Engineer: The target is a DUF2170 domain-containing protein from Rhodanobacteraceae, and the site spans helix, strand and loop residues. The binder is a nanobody, numbered sequentially rather than by an antibody scheme.

Target: MTNRKAPSAGAARQKAFRERMSGLGMTIPRIYMTEDEQAMVREFLRHARGEHTEQLLAGMDFASVHEKWSAPRLCEALAAHAGTHGELREVRLEGLPPAIGLSLARYGKLPARLTVGDEEIFATTVLCTKGAVKSAARFNEACLRLGPTLPLSNVGLVGDDYILFGQLSAHAPLANIVEELDVLGRNAVRAHEELAALIR

Starting binder: EVQLVESGGGLVQPGGSLTLSCAASGSSSKPILMAWYRQAPGKKRELVAGINLLGYAEYADSVKGRFTISRDNAKNSVYLQMNSLRAEDTAVYYCAVALFDEPGVDHWGQGTLVTVSS

The predicted pose of the binder on its target:
């Protein structure tokens, strides 16, 4: 008994693919999901398979929980928070495009700045300029070694300024943003102490 | 416990220059921020300039380009070089420091008078 009619090369490839997927225990589920649920399931499956661990570790945006901040709306919320709590002072809009300036009252009134993008909030404080360092090579290495020791913050270089920064989702609850600013302040004090010997 | 000793105030003509000095003593830690404030009669005390432990300085818009703040971390001292002085710079100038180990507490000097007058 000879098989005179073999499947076409395309059909054979499709059949082999389906058999391989079934052998791995994979099926196509038939369920209805919202777009947010689909996004979460896709990211979870990518993590479970190890394909996009870096995306999963960068944090997922759960927009269905909180509306995206704008700089004016966040500034108003932080100013109201400062009216009843003492850790943030001098909260104001500044610049074009608008950003939020404030001082970290518990950390020597160090100035901090928040910018609100489409997906993220950057919280920053300036450490020093490039002109202030004894050796750029030594200072840059110290910053790279310091970064992994600073929870939720890192050191960067923007133009001529060395900055300490943290990042949040633009959908983060206000309480998380306030907590991140406290973390930034604690890390800023540590960074000033660790880097002082490397300044001219 | 922390003592701030200001000096360098006085009478100067418009367009003149002065250097204010402030030494901090009695603290085991270096100030994270050192600053100069001023208060003119009938006005609120305002920030003039501040400088962090790593030497990054910020200035009020009204003095930018004319005043320079600096610090000497070995002496725990802060200086304010004031150039191109104007009558509106007349005020009592206060040194202020903030320490990490005393969060939320500012330490102030007694103030030094600067008078800019013909």
């Amino acid at each position: 008994m000879t098989n005179r009619k073999a499947p076409s090369a395309g059909a054979a490839r499709q059949k082999a693919f389906r058999e391989r997927m079934s052998g791995l225990g994979m099926t196509i589920p038939r369920i209805y999901m919202t777009e947010d649920e689909q996004a979460m399931v896709r990211e979870f499956l990518r993590h479970a398979r190890g394909e996009h661990t870096e995306q999963l570790l960068a944090g997922m945006d759960f927009a269905s929980v909180h509306e995206k901040w704008s700089a004016p709306r966040l500034c108003e919320a932080l100013a109201a928070h400062a009216g009843t709590h003492g850790e943030l002072r001098e909260v104001r809009l500044e610049g074009l495009p608008p950003a939020i300036g404030l001082s970290l009252a518990r950390y020597g009134k160090l100035p901090a700045r928040l910018t609100v993008g489409d997906e993220e909030i950057f919280a920053t404080t300036v450490l020093c300029t490039k002109g202030a360092v004894k050796s750029a090579a030594r200072f840059n290495e110290a910053c790279l070694r310091l970064g992994p020791t600073l929870p939720l913050s890192n050191v960067g270089l923007v133009g001529d300024d060395y900055i300490l920064f943290g990042q949040l989702s633009a959908h983060a609850p206000l309480a998380n943003i306030v907590e991140e600013l406290d973390v930034l302040g604690r890390n800023a004090v540590r960074a000033h102490e660790e880097l002082a010997a490397l300044i001219r | 416990e922390v003592q701030l000793v200001e000096s360098g105030g006085g009478l100067v003509q418009p367009g003149g220059s002065l250097t204010l000095s402030c030494a901090a003593s009695g603290s085991s830690s270096k100030p994270i921020l050192m600053a100069w404030y001023r208060q003119a009669p009938g006005k609120k005390r305002e920030l003039v300039a501040g400088i962090n432990l790593l030497g990054y300085a910020e200035y009020a818009d009204s003095v930018k380009g004319r005043f320079t703040i600096s610090r000497d971390n070995a002496k725990n001292s802060v200086y304010l070089q004031m150039n191109s002085l104007r009558a509106e710079d007349t005020a009592v100038y206060y040194c202020a420091v903030a320490l990490f180990d005393e969060p939320g507490v500012d330490h102030w000097g007694q103030g030094t008078l600067v008078t800019v007058s013909s």

Analyst: Every structure and binding change here is a computational prediction, not an observation.

Engineer: The first round pairs Asn52Tyr in CDR2 with Asp106Glu in CDR3. Asn52 hydrogen-bonds to the target's His192 and Leu127 backbone, while Asp106 forms a salt bridge with target Lys109. Is the interaction likely to be reinforced?

Analyst: Yes, likely reinforced, and both are kept. Tyr52 hydrogen-bonds to the target backbone at Gly108, Lys109 and Leu110 and rests against Leu110 and Pro111. Glu106 retains the salt bridge. Binder Tyr37 and Gly104 gain hydrogen bonds to target Lys109 and Arg106, respectively. Better anchoring along this stretch may explain the gain, but neither substitution can be credited alone.

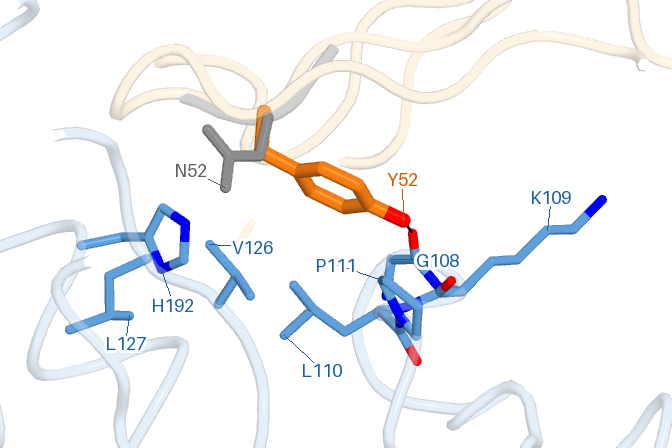
Asn52Tyr is shown with the old side chain gray, the new one orange, and target residues including Gly108 to Pro111 blue. These views use one predicted model apiece and draw its polar contacts as dashes; only those that persist from model to model count as bonds in the text.

Engineer: Next come Tyr56Asp and Glu106Asp. Tyr56, in CDR2, touches target Pro111 and Val126, and Glu106 pairs with Lys109. Do they impair binding?

Analyst: Yes, predicted binding falls far below the best design so far, with no reliable pose. Swapping an aromatic ring for a charge beside nonpolar residues may be costly, though the shorter acid at 106 could contribute.

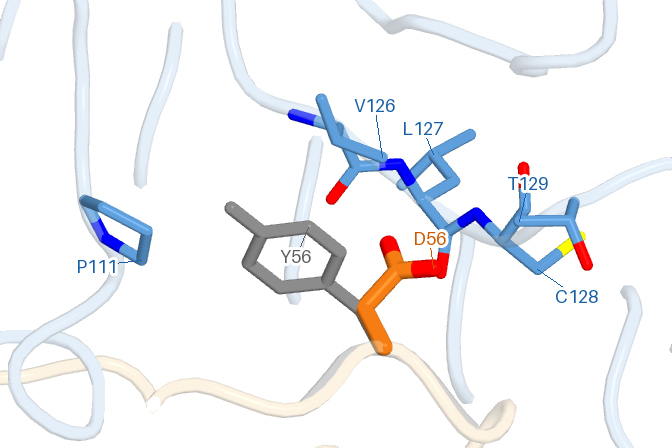
Tyr56Asp is laid onto the earlier pose, near target Pro111 and Val126.

Engineer: Leu33, in CDR1, lies against target Gly108. Rate Leu33Thr: helps, hurts, or neutral?

Analyst: It hurts predicted binding, and the binder's placement becomes uncertain. Threonine may be too short and polar to cover the backbone that glycine leaves exposed.

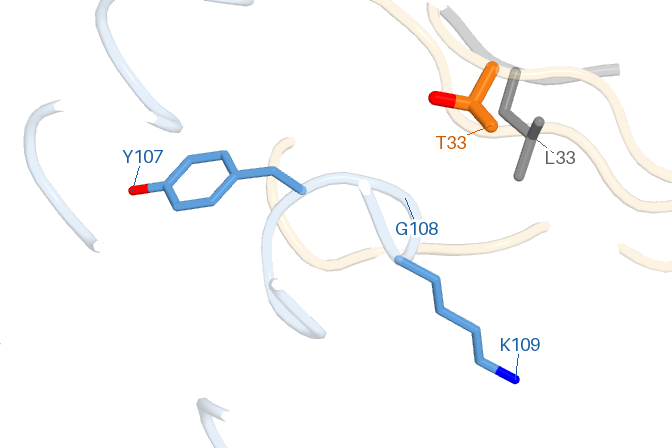
Leu33Thr appears with target Tyr107, Gly108 and Lys109.

Engineer: Leu54, in CDR2, nestles among target Leu127, His192, Leu195, Ala196 and Ile199. Is it correct that Leu54Ile outperforms the best design so far?

Analyst: Incorrect; it is predicted to underperform by a wide margin, without a dependable pose. Isoleucine is just as large but branches nearer the backbone, suggesting that this mostly hydrophobic pocket selects for shape.

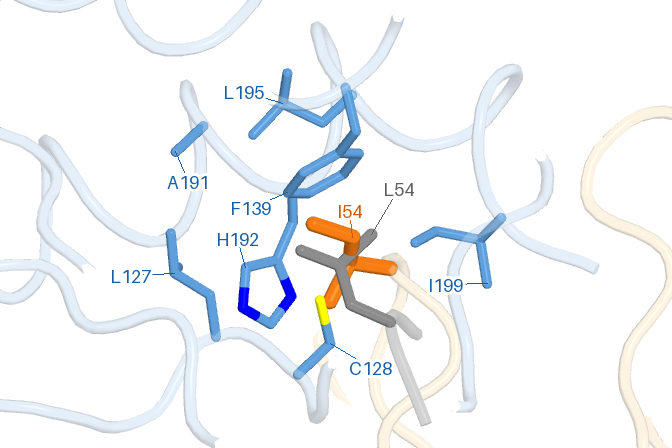
Leu54Ile is shown with target Leu127, His192, Leu195 and Ile199.

Engineer: Is Leu54Met, replacing the same pocket leucine, likely to reinforce the interaction?

Analyst: No, it is likely to undermine it severely. No convincing arrangement emerges. Flexible, unbranched methionine may fail to fill the space as leucine's forked tip does.

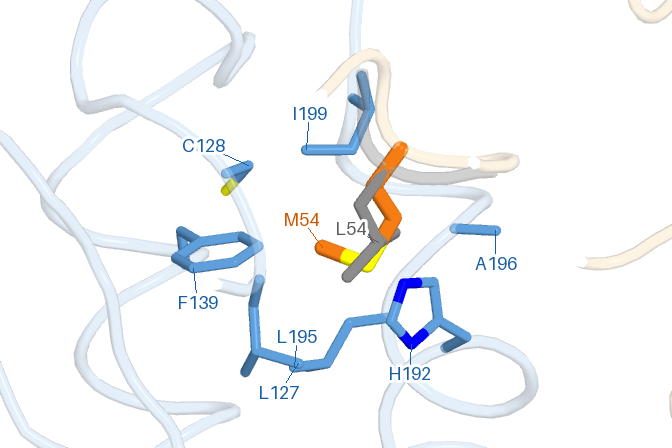
Leu54Met is drawn among target Leu127, His192, Ala196 and Ile199.

Engineer: Back at the leucine touching target Gly108, does Leu33Tyr impair binding?

Analyst: Yes, modelled binding is greatly impaired, and the contacts are unresolved. The ring may be too bulky. With threonine also worse, a medium nonpolar side chain seems preferred.

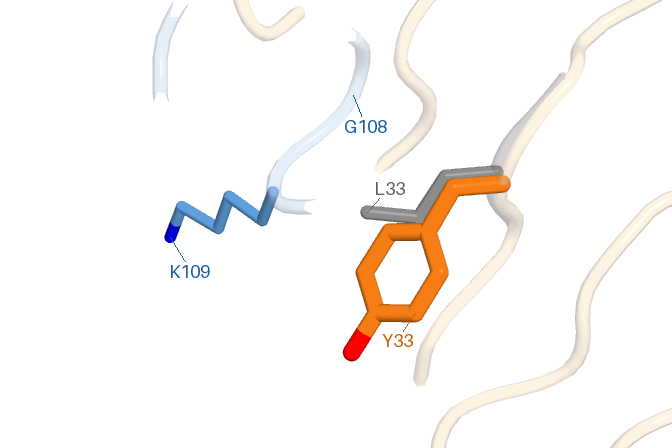
Leu33Tyr appears beside target Gly108 and Lys109.

Engineer: How would you rate Leu54Trp, replacing the leucine between target Leu127 and the helix bearing His192?

Analyst: It hurts badly in the prediction, leaving no trustworthy pose. The double ring probably overfills the pocket.

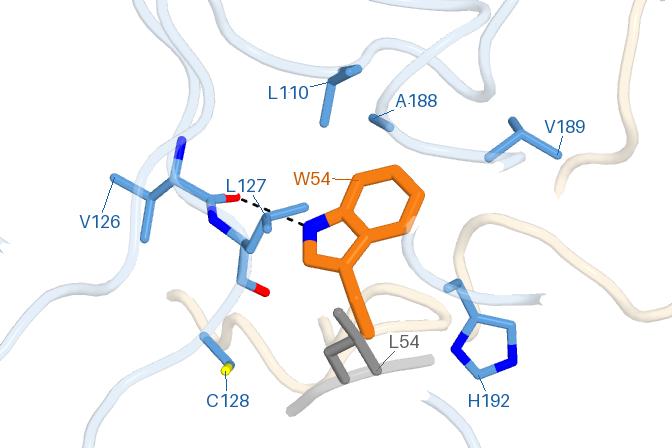
Leu54Trp is shown with target Leu110, Leu127, Val189 and His192.

Engineer: Leu53, also in CDR2, leans on target His192 and Ala196. Is it correct that Leu53Val beats the best design so far?

Analyst: Incorrect; its computed binding is far poorer and its placement unsettled. Shorter valine may not reach the helix surface.

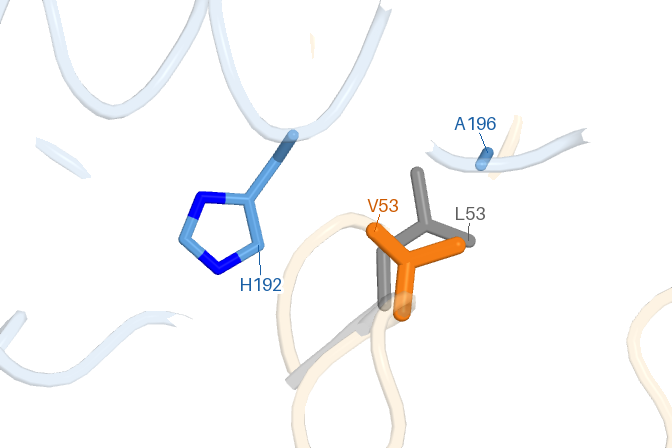
Leu53Val is drawn with target His192 and Ala196.

Engineer: Leu54Val changes the leucine that reaches target Leu127, Leu195 and Ile199. Is the interaction likely to be reinforced?

Analyst: No, likely much undermined, with no clear binding mode. Valine branches early and loses a carbon, so it probably leaves the pocket underfilled.

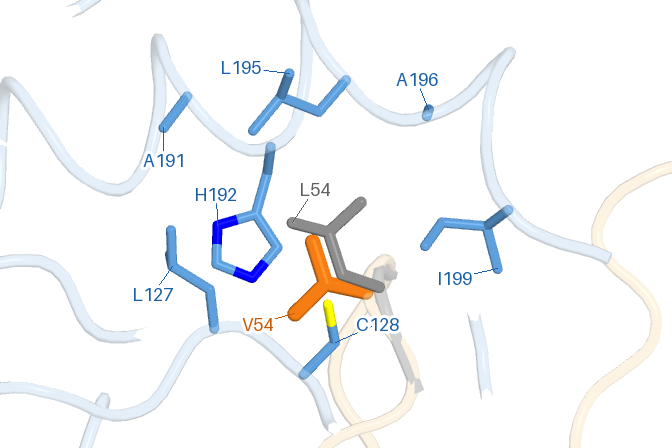
Leu54Val is laid onto the earlier pose, among target Leu127, His192 and Leu195.

Engineer: Phe100, in CDR3, contacts target Val189, His192 and Glu193. Does Phe100Leu impair binding?

Analyst: No, it improves predicted binding and is carried forward. Leu100 still meets Val189 and Glu193 but leaves His192. Binder Glu106 adds packing against target Lys109, while binder Tyr56 loses Pro111. A smaller hydrophobic group may sit more comfortably on this helix.

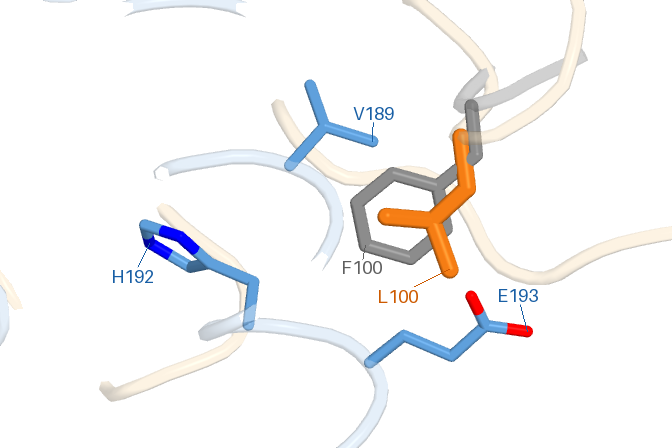
Phe100Leu appears with target Val189, His192 and Glu193.

Engineer: Rate Leu53Thr, at the leucine resting on target His192 and Ala196.

Analyst: It is expected to hurt greatly, and no firm pose results. Threonine resembles valine in shape, so lost reach or early branching could explain both failures.

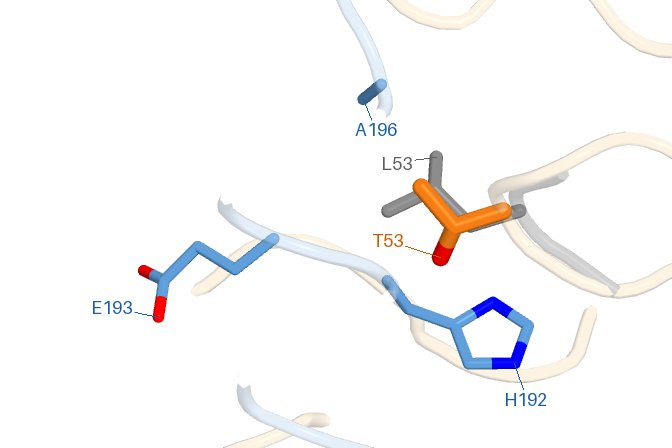
Leu53Thr is shown near target His192, Glu193 and Ala196.

Engineer: Ile32, in CDR1, currently touches target Val189 and His192. Is it correct that Ile32Leu outperforms the best design so far?

Analyst: Correct; it is predicted to do far better, and it stays. Leu32 keeps His192 and trades Val189 for target Tyr107, while binder Glu106 loses its added packing on Lys109. Moving the branch outward may ease the fit between the target's loop and helix, though the contacts hardly explain so large a gain.

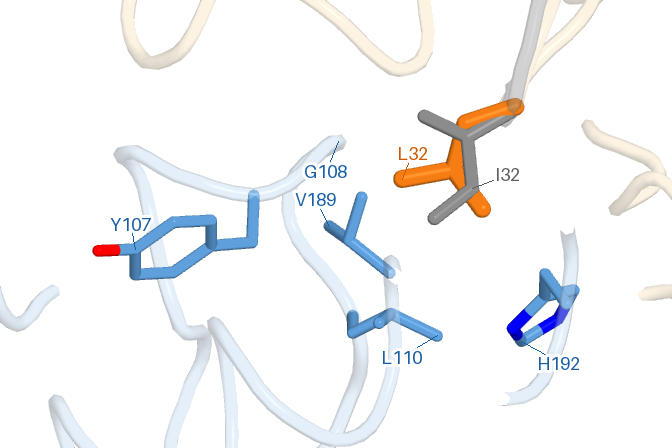
Ile32Leu is drawn with target Tyr107, Val189 and His192.

Engineer: Glu58, in CDR2, sits against target Pro111. Is Glu58Ile likely to reinforce the interaction?

Analyst: Yes, likely reinforced, so it is kept, although Ile58 only grazes Pro111. Binder Pro103 gains a backbone hydrogen bond with target Gly108 and contact with Val189. Binder Leu32 and Leu33 lose touch with Tyr107 and Gly108, respectively. The benefit may come from removing a charge beside proline or from the shift in CDR3.

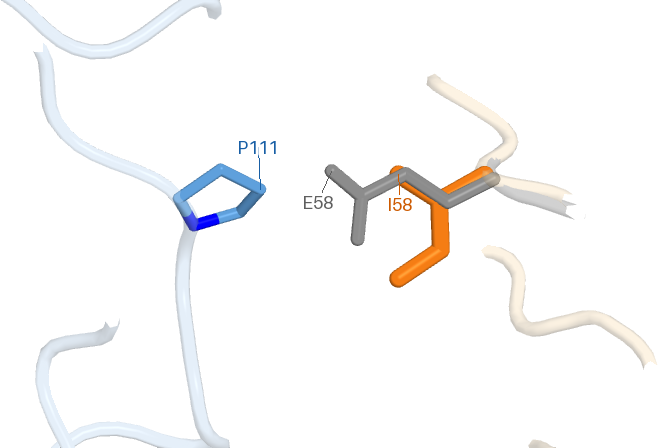
Glu58Ile appears beside target Pro111.

Engineer: Does Ile58Met, replacing that light touch on Pro111, impair binding?

Analyst: No; predicted binding is about the same, and Ile58 remains. Met58 meets Pro111 more fully, which suggests that extra packing there adds little.

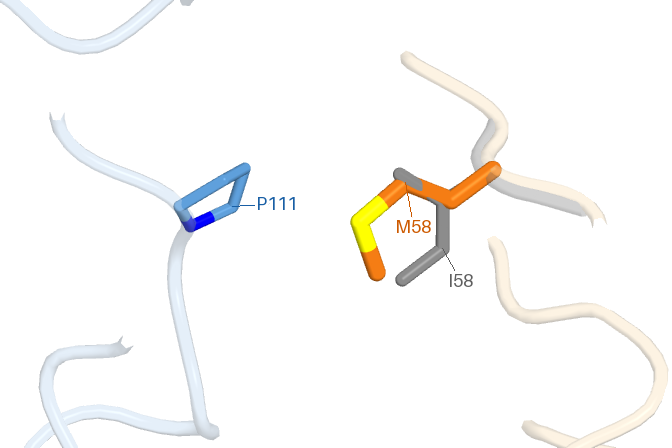
Ile58Met is shown with target Pro111.

Engineer: Rate Leu54His, where leucine still contacts target Leu127, His192, Leu195, Ala196 and Ile199.

Analyst: It sharply hurts modelled binding and gives no credible pose. A flat, polar ring probably matches neither the pocket's shape nor its chemistry.

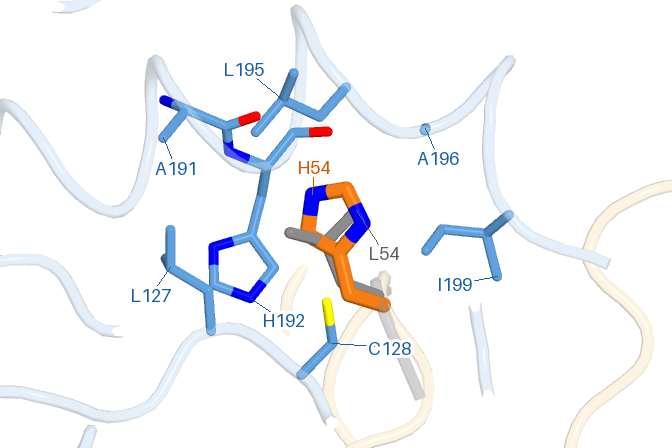
Leu54His is laid onto the earlier pose, among target Leu127, His192 and Ile199.

Engineer: Which design ranks highest overall?

Analyst: The one carrying Ile32Leu, Asn52Tyr, Glu58Ile, Phe100Leu and Asp106Glu. It is predicted to bind far better than the start, with a confidently modelled interface.

Its sequence: EVQLVESGGGLVQPGGSLTLSCAASGSSSKPLLMAWYRQAPGKKRELVAGIYLLGYAIYADSVKGRFTISRDNAKNSVYLQMNSLRAEDTAVYYCAVALLDEPGVEHWGQGTLVTVSS

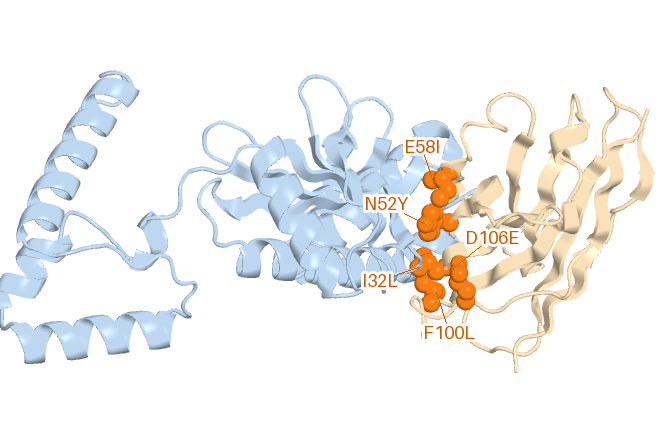
The whole complex shows the target pale blue, the binder pale orange, and side chains differing from the start as orange spheres.

Engineer: What does this target want from a binder?

Analyst: The predictions favor leucines along the target helix: binder Leu54 in the pocket by Leu127 and Leu195, Leu53 on His192 and Ala196, Leu32 on His192, and Leu100 by Glu193.

Along the target's stretch from Arg106 to Pro111, they favor hydrogen bonds to its backbone from binder Tyr52, Pro103 and Gly104, with binder Tyr37 and Glu106 engaging Lys109. Tyr52 and Glu106 are supported only as a pair. At binder position 58, isoleucine and methionine serve similarly, and isoleucine beats glutamate.

The predictions argue against replacing binder Leu54, even with another hydrophobic residue, shortening Leu53, or putting threonine or tyrosine at 33. They also disfavor aspartates at 56 and 106 together. On this surface, side-chain shape appears to matter as much as hydrophobicity.